How does a protein grip a surface where greasy and charged side chains sit side by side? This site on an AMP-binding protein from Rhodobacterales mixes methionine, leucine and aromatic rings with arginines and acids. A binder, here a nanobody, has to cover the nonpolar parts without stranding a charge away from water.

Target sequence: MAAQALAQDPDALALIDLTGAERRDISYGDLAEMVDGLARYLLTRIQPGDRVGVLLSQSPWCAAAHLAIWKLGAISVPLFKLFKRDALASRAGDAGVSFVLTDPEGAELLGDLAEAVMVDQGSLPG

Starting nanobody: QVQLQESGGGLVQPGGSLRLSCAASGDISNYNTFGWYRQSPGKQRELVATILSNGFSFHVYSVKGRFTISRENAKNAWYLQMNSLKPEDTGVYYCHAYTRRGEDSWGQGTQVTVSS

In silico complex, binder last:
Amino acid sequence: MAAQALAQDPDALALIDLTGAERRDISYGDLAEMVDGLARYLLTRIQPGDRVGVLLSQSPWCAAAHLAIWKLGAISVPLFKLFKRDALASRAGDAGVSFVLTDPEGAELLGDLAEAVMVDQGSLPG
Amino acid sequence: QVQLQESGGGLVQPGGSLRLSCAASGDISNYNTFGWYRQSPGKQRELVATILSNGFSFHVYSVKGRFTISRENAKNAWYLQMNSLKPEDTGVYYCHAYTRRGEDSWGQGTQVTVSS
């Protein structure tokens, strides 16, 4: 899906990110970079068929997370920040989730269950 | 063929800070993923943080709130700001760059020692 669109026009608009103070246009090339970066990280941590939780607000990272998990032959398990920690733990346990990809808000909800914390650009000095 | 050079390592007390720098020589236009890995004594090399050419980044949970990766496009450089250092952070830190085609480039490593 993303790989096929990248081969045709990597500069074409894939997503519009309105989650921050300013609009950001995300091309298929940008999305592919995000997917590859996550997949490279996950490649050494998961096996095909593994279940990986995704506890992210709707964002470019949320899309990239699902695609990266699928690219590696794993199963993405969506989790919702509206649930309390006990409900999140119960859903992750029932689904057999071994890792959770999340953001700073989700990491506070999950504590030690979070495996990676995703940030957008601009969270860094400089 | 790019070459990567780390700097900024050293000895620091627990709670202290260091800033690692990676400078790339050569043409990095095909590279889209930039990062820092570390290798603690007796352990495998592990990812610490990644920043993409589009500015998006992520860190592993163990360094959340303490380490920050950044990139300076004009200088072909990326950085790891390490705050609130712990003895567990001791190891050799390697900068890393990765092409869209899957080709890796690694620095030689810089020692970080957090003595208690």
């Amino acid at each position: 899906m993303a790989a096929q669109a990248l081969a045709q026009d990597p500069d074409a608009l894939a997503l519009i990110d309105l989650t921050g103070a300013e609009r950001r246009d995300i091309s298929y090339g940008d999305l592919a970079e995000m997917v590859d970066g996550l997949a490279r990280y996950l490649l050494t941590r998961i096996q095909p068929g593994d279940r990986v939780g995704v506890l992210l607000s709707q964002s470019p990272w949320c899309a990239a997370a699902h695609l990266a998990i699928w690219k590696l032959g794993a199963i993405s398990v969506p989790l919702f920040k509206l649930f309390k920690r006990d409900a999140l733990a119960s859903r992750a346990g029932d689904a057999g989730v071994s890792f959770v990809l999340t953001d700073p808000e989700g990491a506070e909800l999950l504590g030690d269950l979070a495996e990676a914390v995703m940030v957008d650009q601009g969270s860094l000095p400089g | 063929q790019v070459q990567l050079q780390e700097s900024g390592g050293g000895l620091v007390q627990p709670g202290g800070s260091l800033r690692l720098s990676c400078a790339a020589s050569g043409d990095i236009s095909n590279y889209n993923t930039f990062g820092w890995y570390r290798q603690s004594p007796g352990k495998q090399r592990e990812l610490v943080a990644t920043i993409l050419s589009n500015g998006f980044s992520f860190h592993v949970y163990s360094v959340k709130g303490r380490f920050t990766i950044s990139r300076e496009n004009a200088k072909n450089a990326w950085y790891l700001q390490m705050n609130s250092l712990k003895p567990e952070d001791t190891g050799v830190y390697y900068c890393h760059a990765y092409t869209r085609r899957g080709e890796d480039s690694w620095g030689q490593g810089t020692q970080v020692t957090v003595s208690s």

Residues are numbered sequentially along each chain, not by an antibody scheme. All structures and outcomes here are computed predictions, and real binding may differ.

At the start, the binder's CDR2 lays L52, F56 and F58 across a patch that includes target M34, L38 and W61. In CDR3, R100 and D104 form salt bridges with target E33 and R40, respectively.

Q: Binder F56 rests against target R24, I26, M34 and W61, while its neighbor S57 only grazes the surface. What do F56N and S57P do together?

A: The modelled interface deteriorates sharply, leaving no reliable pose. Losing the ring and constraining the backbone with proline could each contribute.

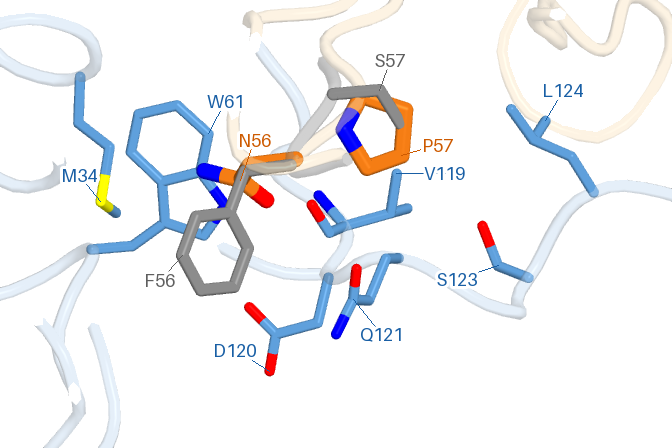
F56N and S57P overlaid on the earlier pose, with old side chains gray, new ones orange and target residues, including M34, W61 and D120, blue. Each close-up shows one of several predicted models, with close polar atoms joined by dashes; the description keeps to bonds found in a majority of the models.

Q: Binder N54, in CDR2, hydrogen-bonds to the backbone of target D30. How does N54D fare?

A: This mutant is predicted to bind far more weakly and cannot be placed with confidence. Aspartate keeps the shape but loses the amide's hydrogen-bond donor, and target D30 and E33 probably repel its charge.

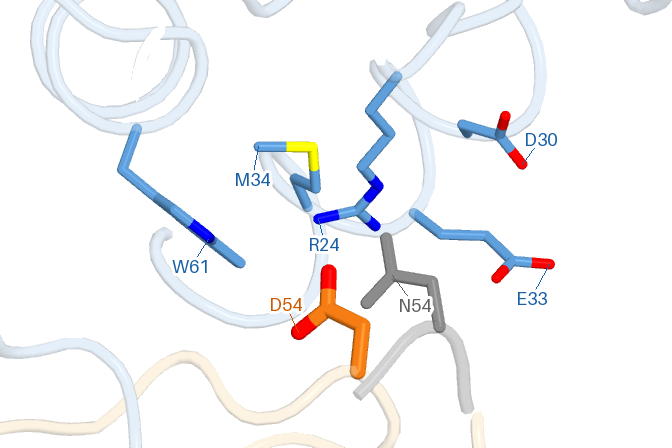
N54D beside target R24, D30 and E33.

Q: In CDR1, binder N32 leans on target E33, and binder F34 makes no lasting contact. What about N32S with F34Y?

A: The modelled interface improves, and both edits carry forward. S32 still meets target E33, and Y34 has no steady partner. Binder K64 gains contact with target A107, while binder S53 and N54 lose their hydrogen bonds and L52 leaves target E33. These contacts do not readily explain the gain.

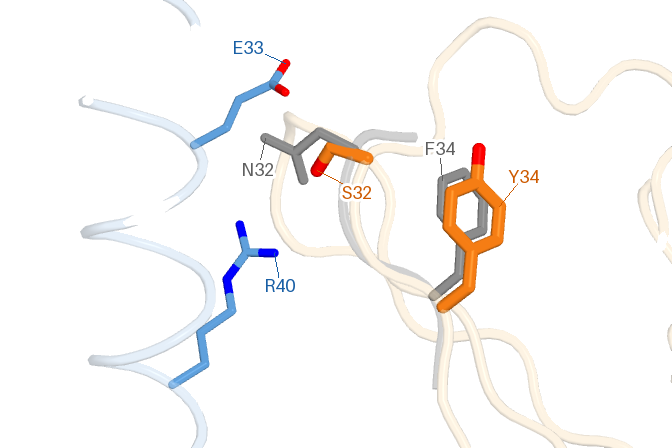
N32S and F34Y with target E33 and R40.

Q: Binder F56 now touches target I26, M34, P60, W61 and Q121, and binder F58 covers target G37, L38, Y41, W61, V117 and V119. What follows from F56T plus F58H?

A: The pair is computed to be highly unfavorable, and no dependable pose emerges. Smaller, more polar side chains presumably cover this nonpolar patch poorly, though their separate effects are unknown.

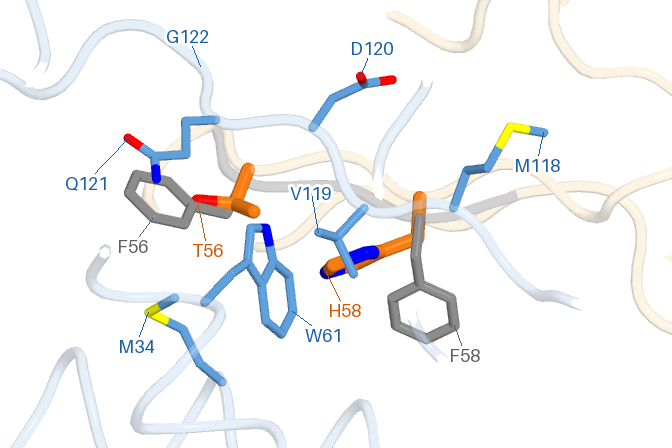
F56T and F58H overlaid on the earlier pose, near target M34, W61 and V119.

Q: Binder N54 now just skims target D30, M34 and S123, while F56 lies against target M34 and W61. What if N54D comes with F56Y?

A: The mutant is far inferior by the score, and its placement is uncertain. N54D alone was already damaging, so this says little about tyrosine.

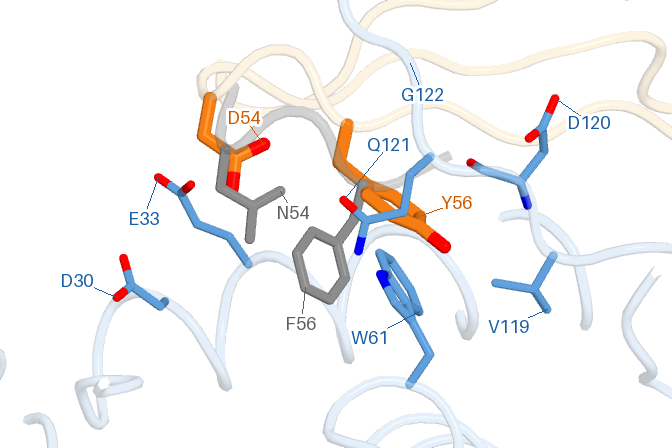
N54D and F56Y near target D30, E33 and W61.

Q: Binder T33 brushes target G37 and R40, and binder Y34 has no stable contact. How does T33D do alongside the reversal Y34F?

A: Binding is predicted to be weaker. D33 forms a salt bridge with target R40 and binder S53 regains its hydrogen bond to target E33, but binder F56 and Y61 lose target P60 and A107, respectively. Either edit could be responsible, and a new salt bridge evidently guarantees nothing.

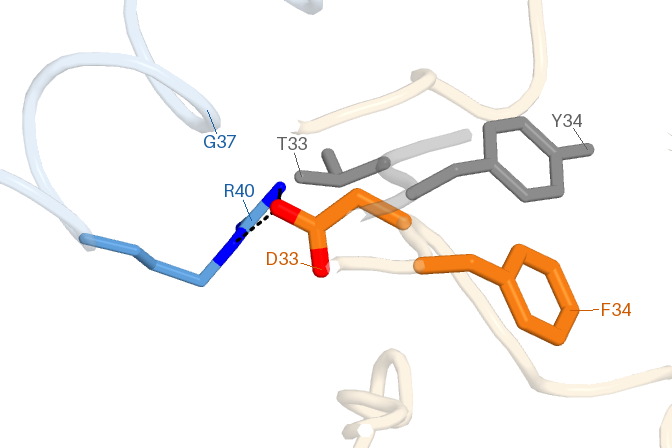
T33D and Y34F with target G37 and R40.

Q: Binder L52 and F56 both press on target M34 and W61. What is the effect of L52E with F56I?

A: The modelled interface deteriorates greatly, with no trustworthy pose to inspect. Burying a carboxylate against nonpolar groups is a likely cost, and isoleucine may not replace the ring's broad face.

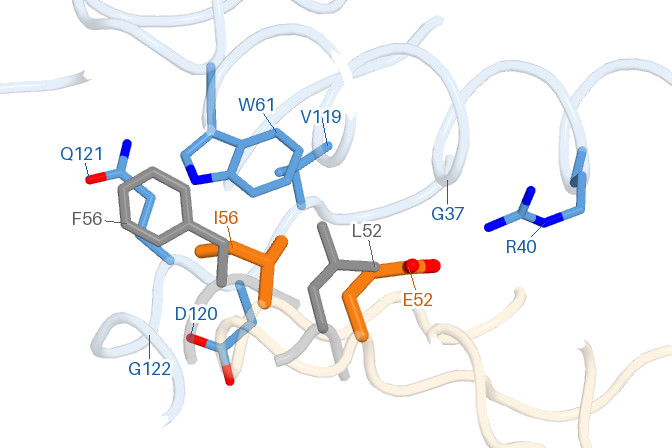
L52E and F56I near target G37, R40 and W61.

Q: Binder S57 makes a backbone-to-backbone hydrogen bond with target D120, and G102 in CDR3 scarcely reaches target R40. What do S57H and G102Y bring?

A: The mutant is inferior by the score. H57 keeps the backbone bond and adds packing against target D120 and S123, Y102 meets target R40, and binder N54 gains a backbone hydrogen bond to target E33. However, binder F56 loses target P60 and binder K64 loses target A107, so the added bulk may shift the existing fit.

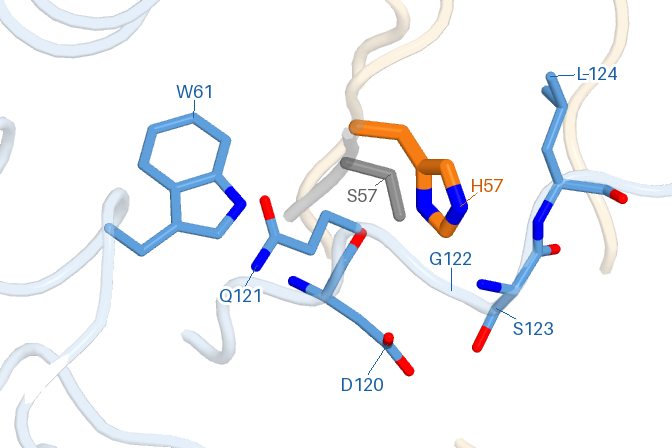
S57H beside target W61, D120 and S123.

Q: Binder L52 sits on target M34 and W61. How does L52K fare alone?

A: Predicted binding is much weaker, and the pose is unresolved. Together with the L52E mutant, this suggests that the spot suits a nonpolar side chain better than either charge.

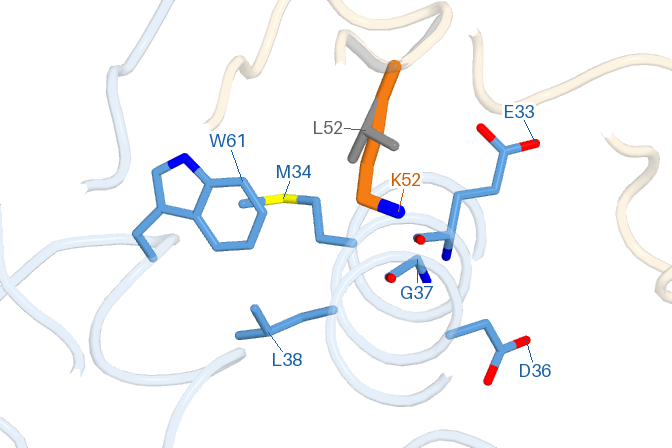
L52K overlaid on the earlier pose, near target E33, M34 and W61.

Q: Binder F56 spans target I26, M34, P60, W61 and Q121. What happens with F56E alone?

A: The edit is computed to be unfavorable. E56 still touches target M34 and W61, hydrogen-bonds to that tryptophan and forms a salt bridge with target R24. Binder S57 also gains a hydrogen bond to the backbone of target G122. These polar contacts may repay part of the ring's lost packing.

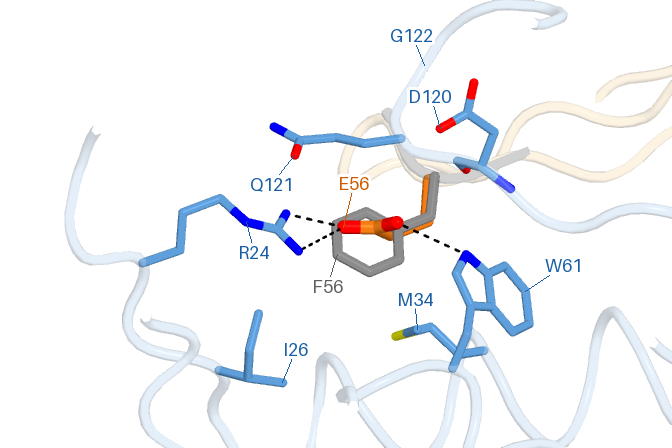
F56E among target R24, I26, M34 and W61.

Q: Binder S57 holds target D120 through its backbone. What does S57N do?

A: This mutant is predicted to bind more tightly and becomes the best design so far. N57 retains the bond to target D120 and adds a backbone hydrogen bond to target W61. Asparagine may help settle this stretch of CDR2 against the target.

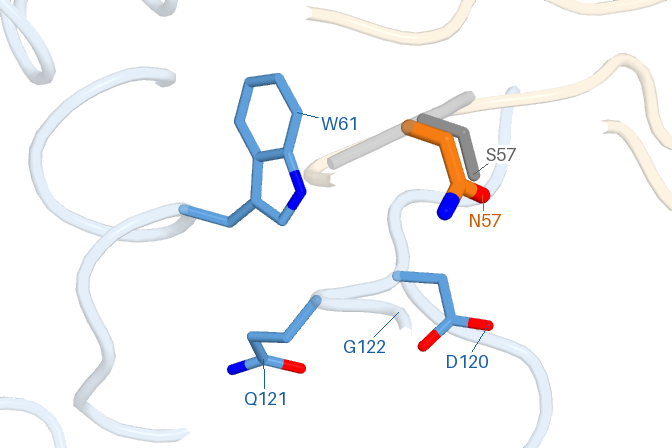
S57N beside target W61 and D120.

Q: Binder T33 lightly touches target G37, and binder D104 now only grazes target R40. What comes of T33E with D104E?

A: The result is superior by the score, and both edits are kept. The binder's new E33 forms a salt bridge with target R40, E104 has no steady contact, and framework V60 gains packing on target Y41. Glutamate's length may reach the arginine with less strain than aspartate did in T33D, but different companion edits leave that unproven.

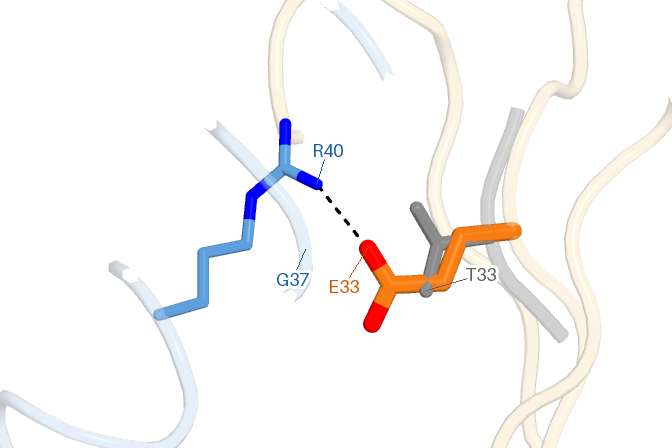
T33E with target G37 and R40.

Q: Binder E33 pairs with target R40, and binder N54 now has a backbone hydrogen bond to target R24. How do E33K and N54E fare?

A: They are computed to be strongly unfavorable, with no convincing pose. Both plausibly bring like charges together: lysine near target R40, and glutamate near target D30 and E33.

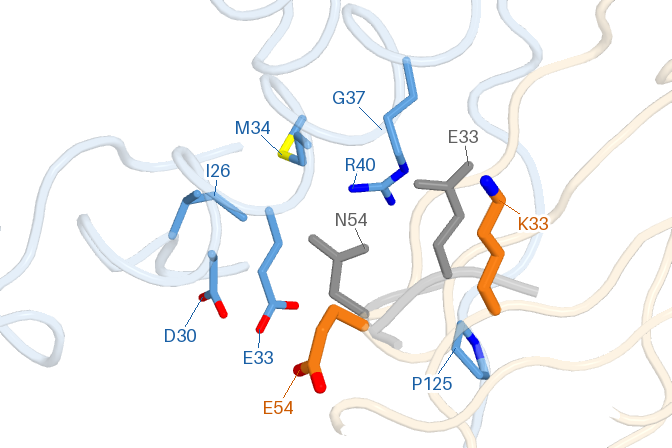
E33K and N54E near target D30, E33 and R40.

Q: Binder F56 nestles among target residues including M34, P60 and W61, while binder H59 lies against target M118 and pairs with its backbone. What about F56V plus H59P?

A: The modelled interface deteriorates severely, and the binder has no clear placement. Valine covers less surface, and proline lacks the backbone NH used in strand pairing, so either edit could be at fault.

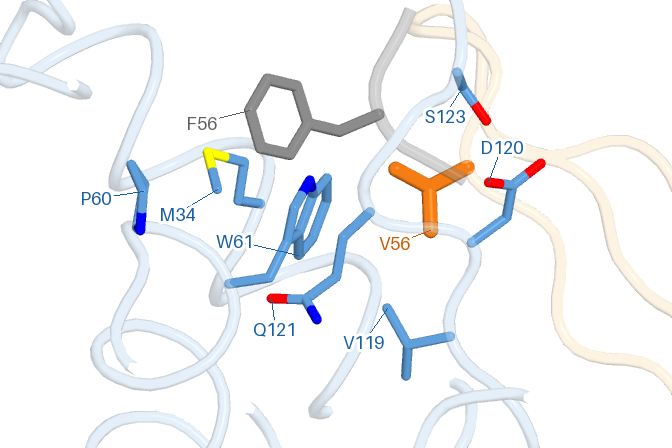
F56V near target M34, P60 and W61.

Q: Binder F58 fits among target G37, L38, Y41, W61, V117 and V119. What does F58S do alone?

A: The mutant is predicted to bind far more weakly, without a credible pose. Serine probably leaves this nonpolar hollow unfilled, and here no other edit shares the blame.

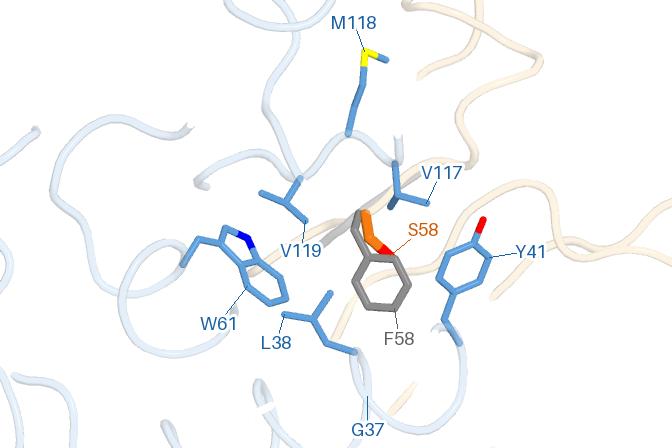
F58S among target L38, Y41, W61 and V119.

The best design overall carries N32S, T33E, F34Y, S57N and D104E. It is far superior to the start by the score, and its interface is predicted with confidence.

Final nanobody: QVQLQESGGGLVQPGGSLRLSCAASGDISNYSEYGWYRQSPGKQRELVATILSNGFNFHVYSVKGRFTISRENAKNAWYLQMNSLKPEDTGVYYCHAYTRRGEESWGQGTQVTVSS

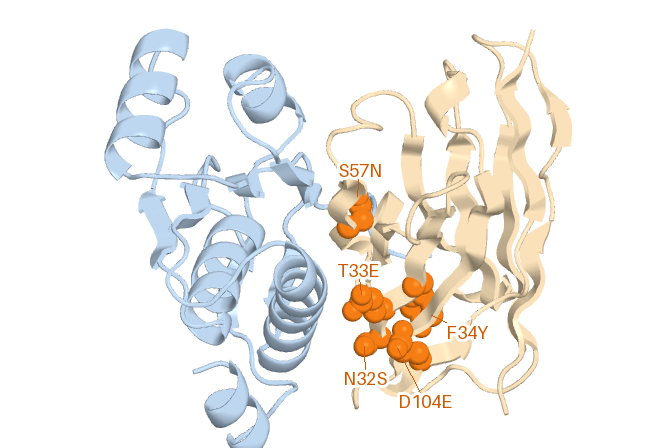
The final complex, with the target pale blue, the binder pale orange and side chains that differ from the start shown as orange spheres.

So what does this target want? The predictions favor a nonpolar core in CDR2: leucine at binder position 52 against target M34, and phenylalanines at 56 and 58 around target W61. Single edits support each of these. Alongside them, binder N57 and H59 pair with the backbone of target D120 and M118, and asparagine is preferred over serine at 57.

Around that core, the favored design matches charges: binder E33 with target R40, binder R100 with target E33, and binder K64 with target E108. Framework L47 and V60 cover target Y41, and framework Y61 meets target A107 and M118, although none of these outer contacts is tested in isolation.

The predictions disfavor charge at binder position 52, an acid at 54, and small or polar replacements for the rings at 56 and 58. Lysine at 33 and proline at 57 or 59 also look risky, though that evidence comes only from paired edits.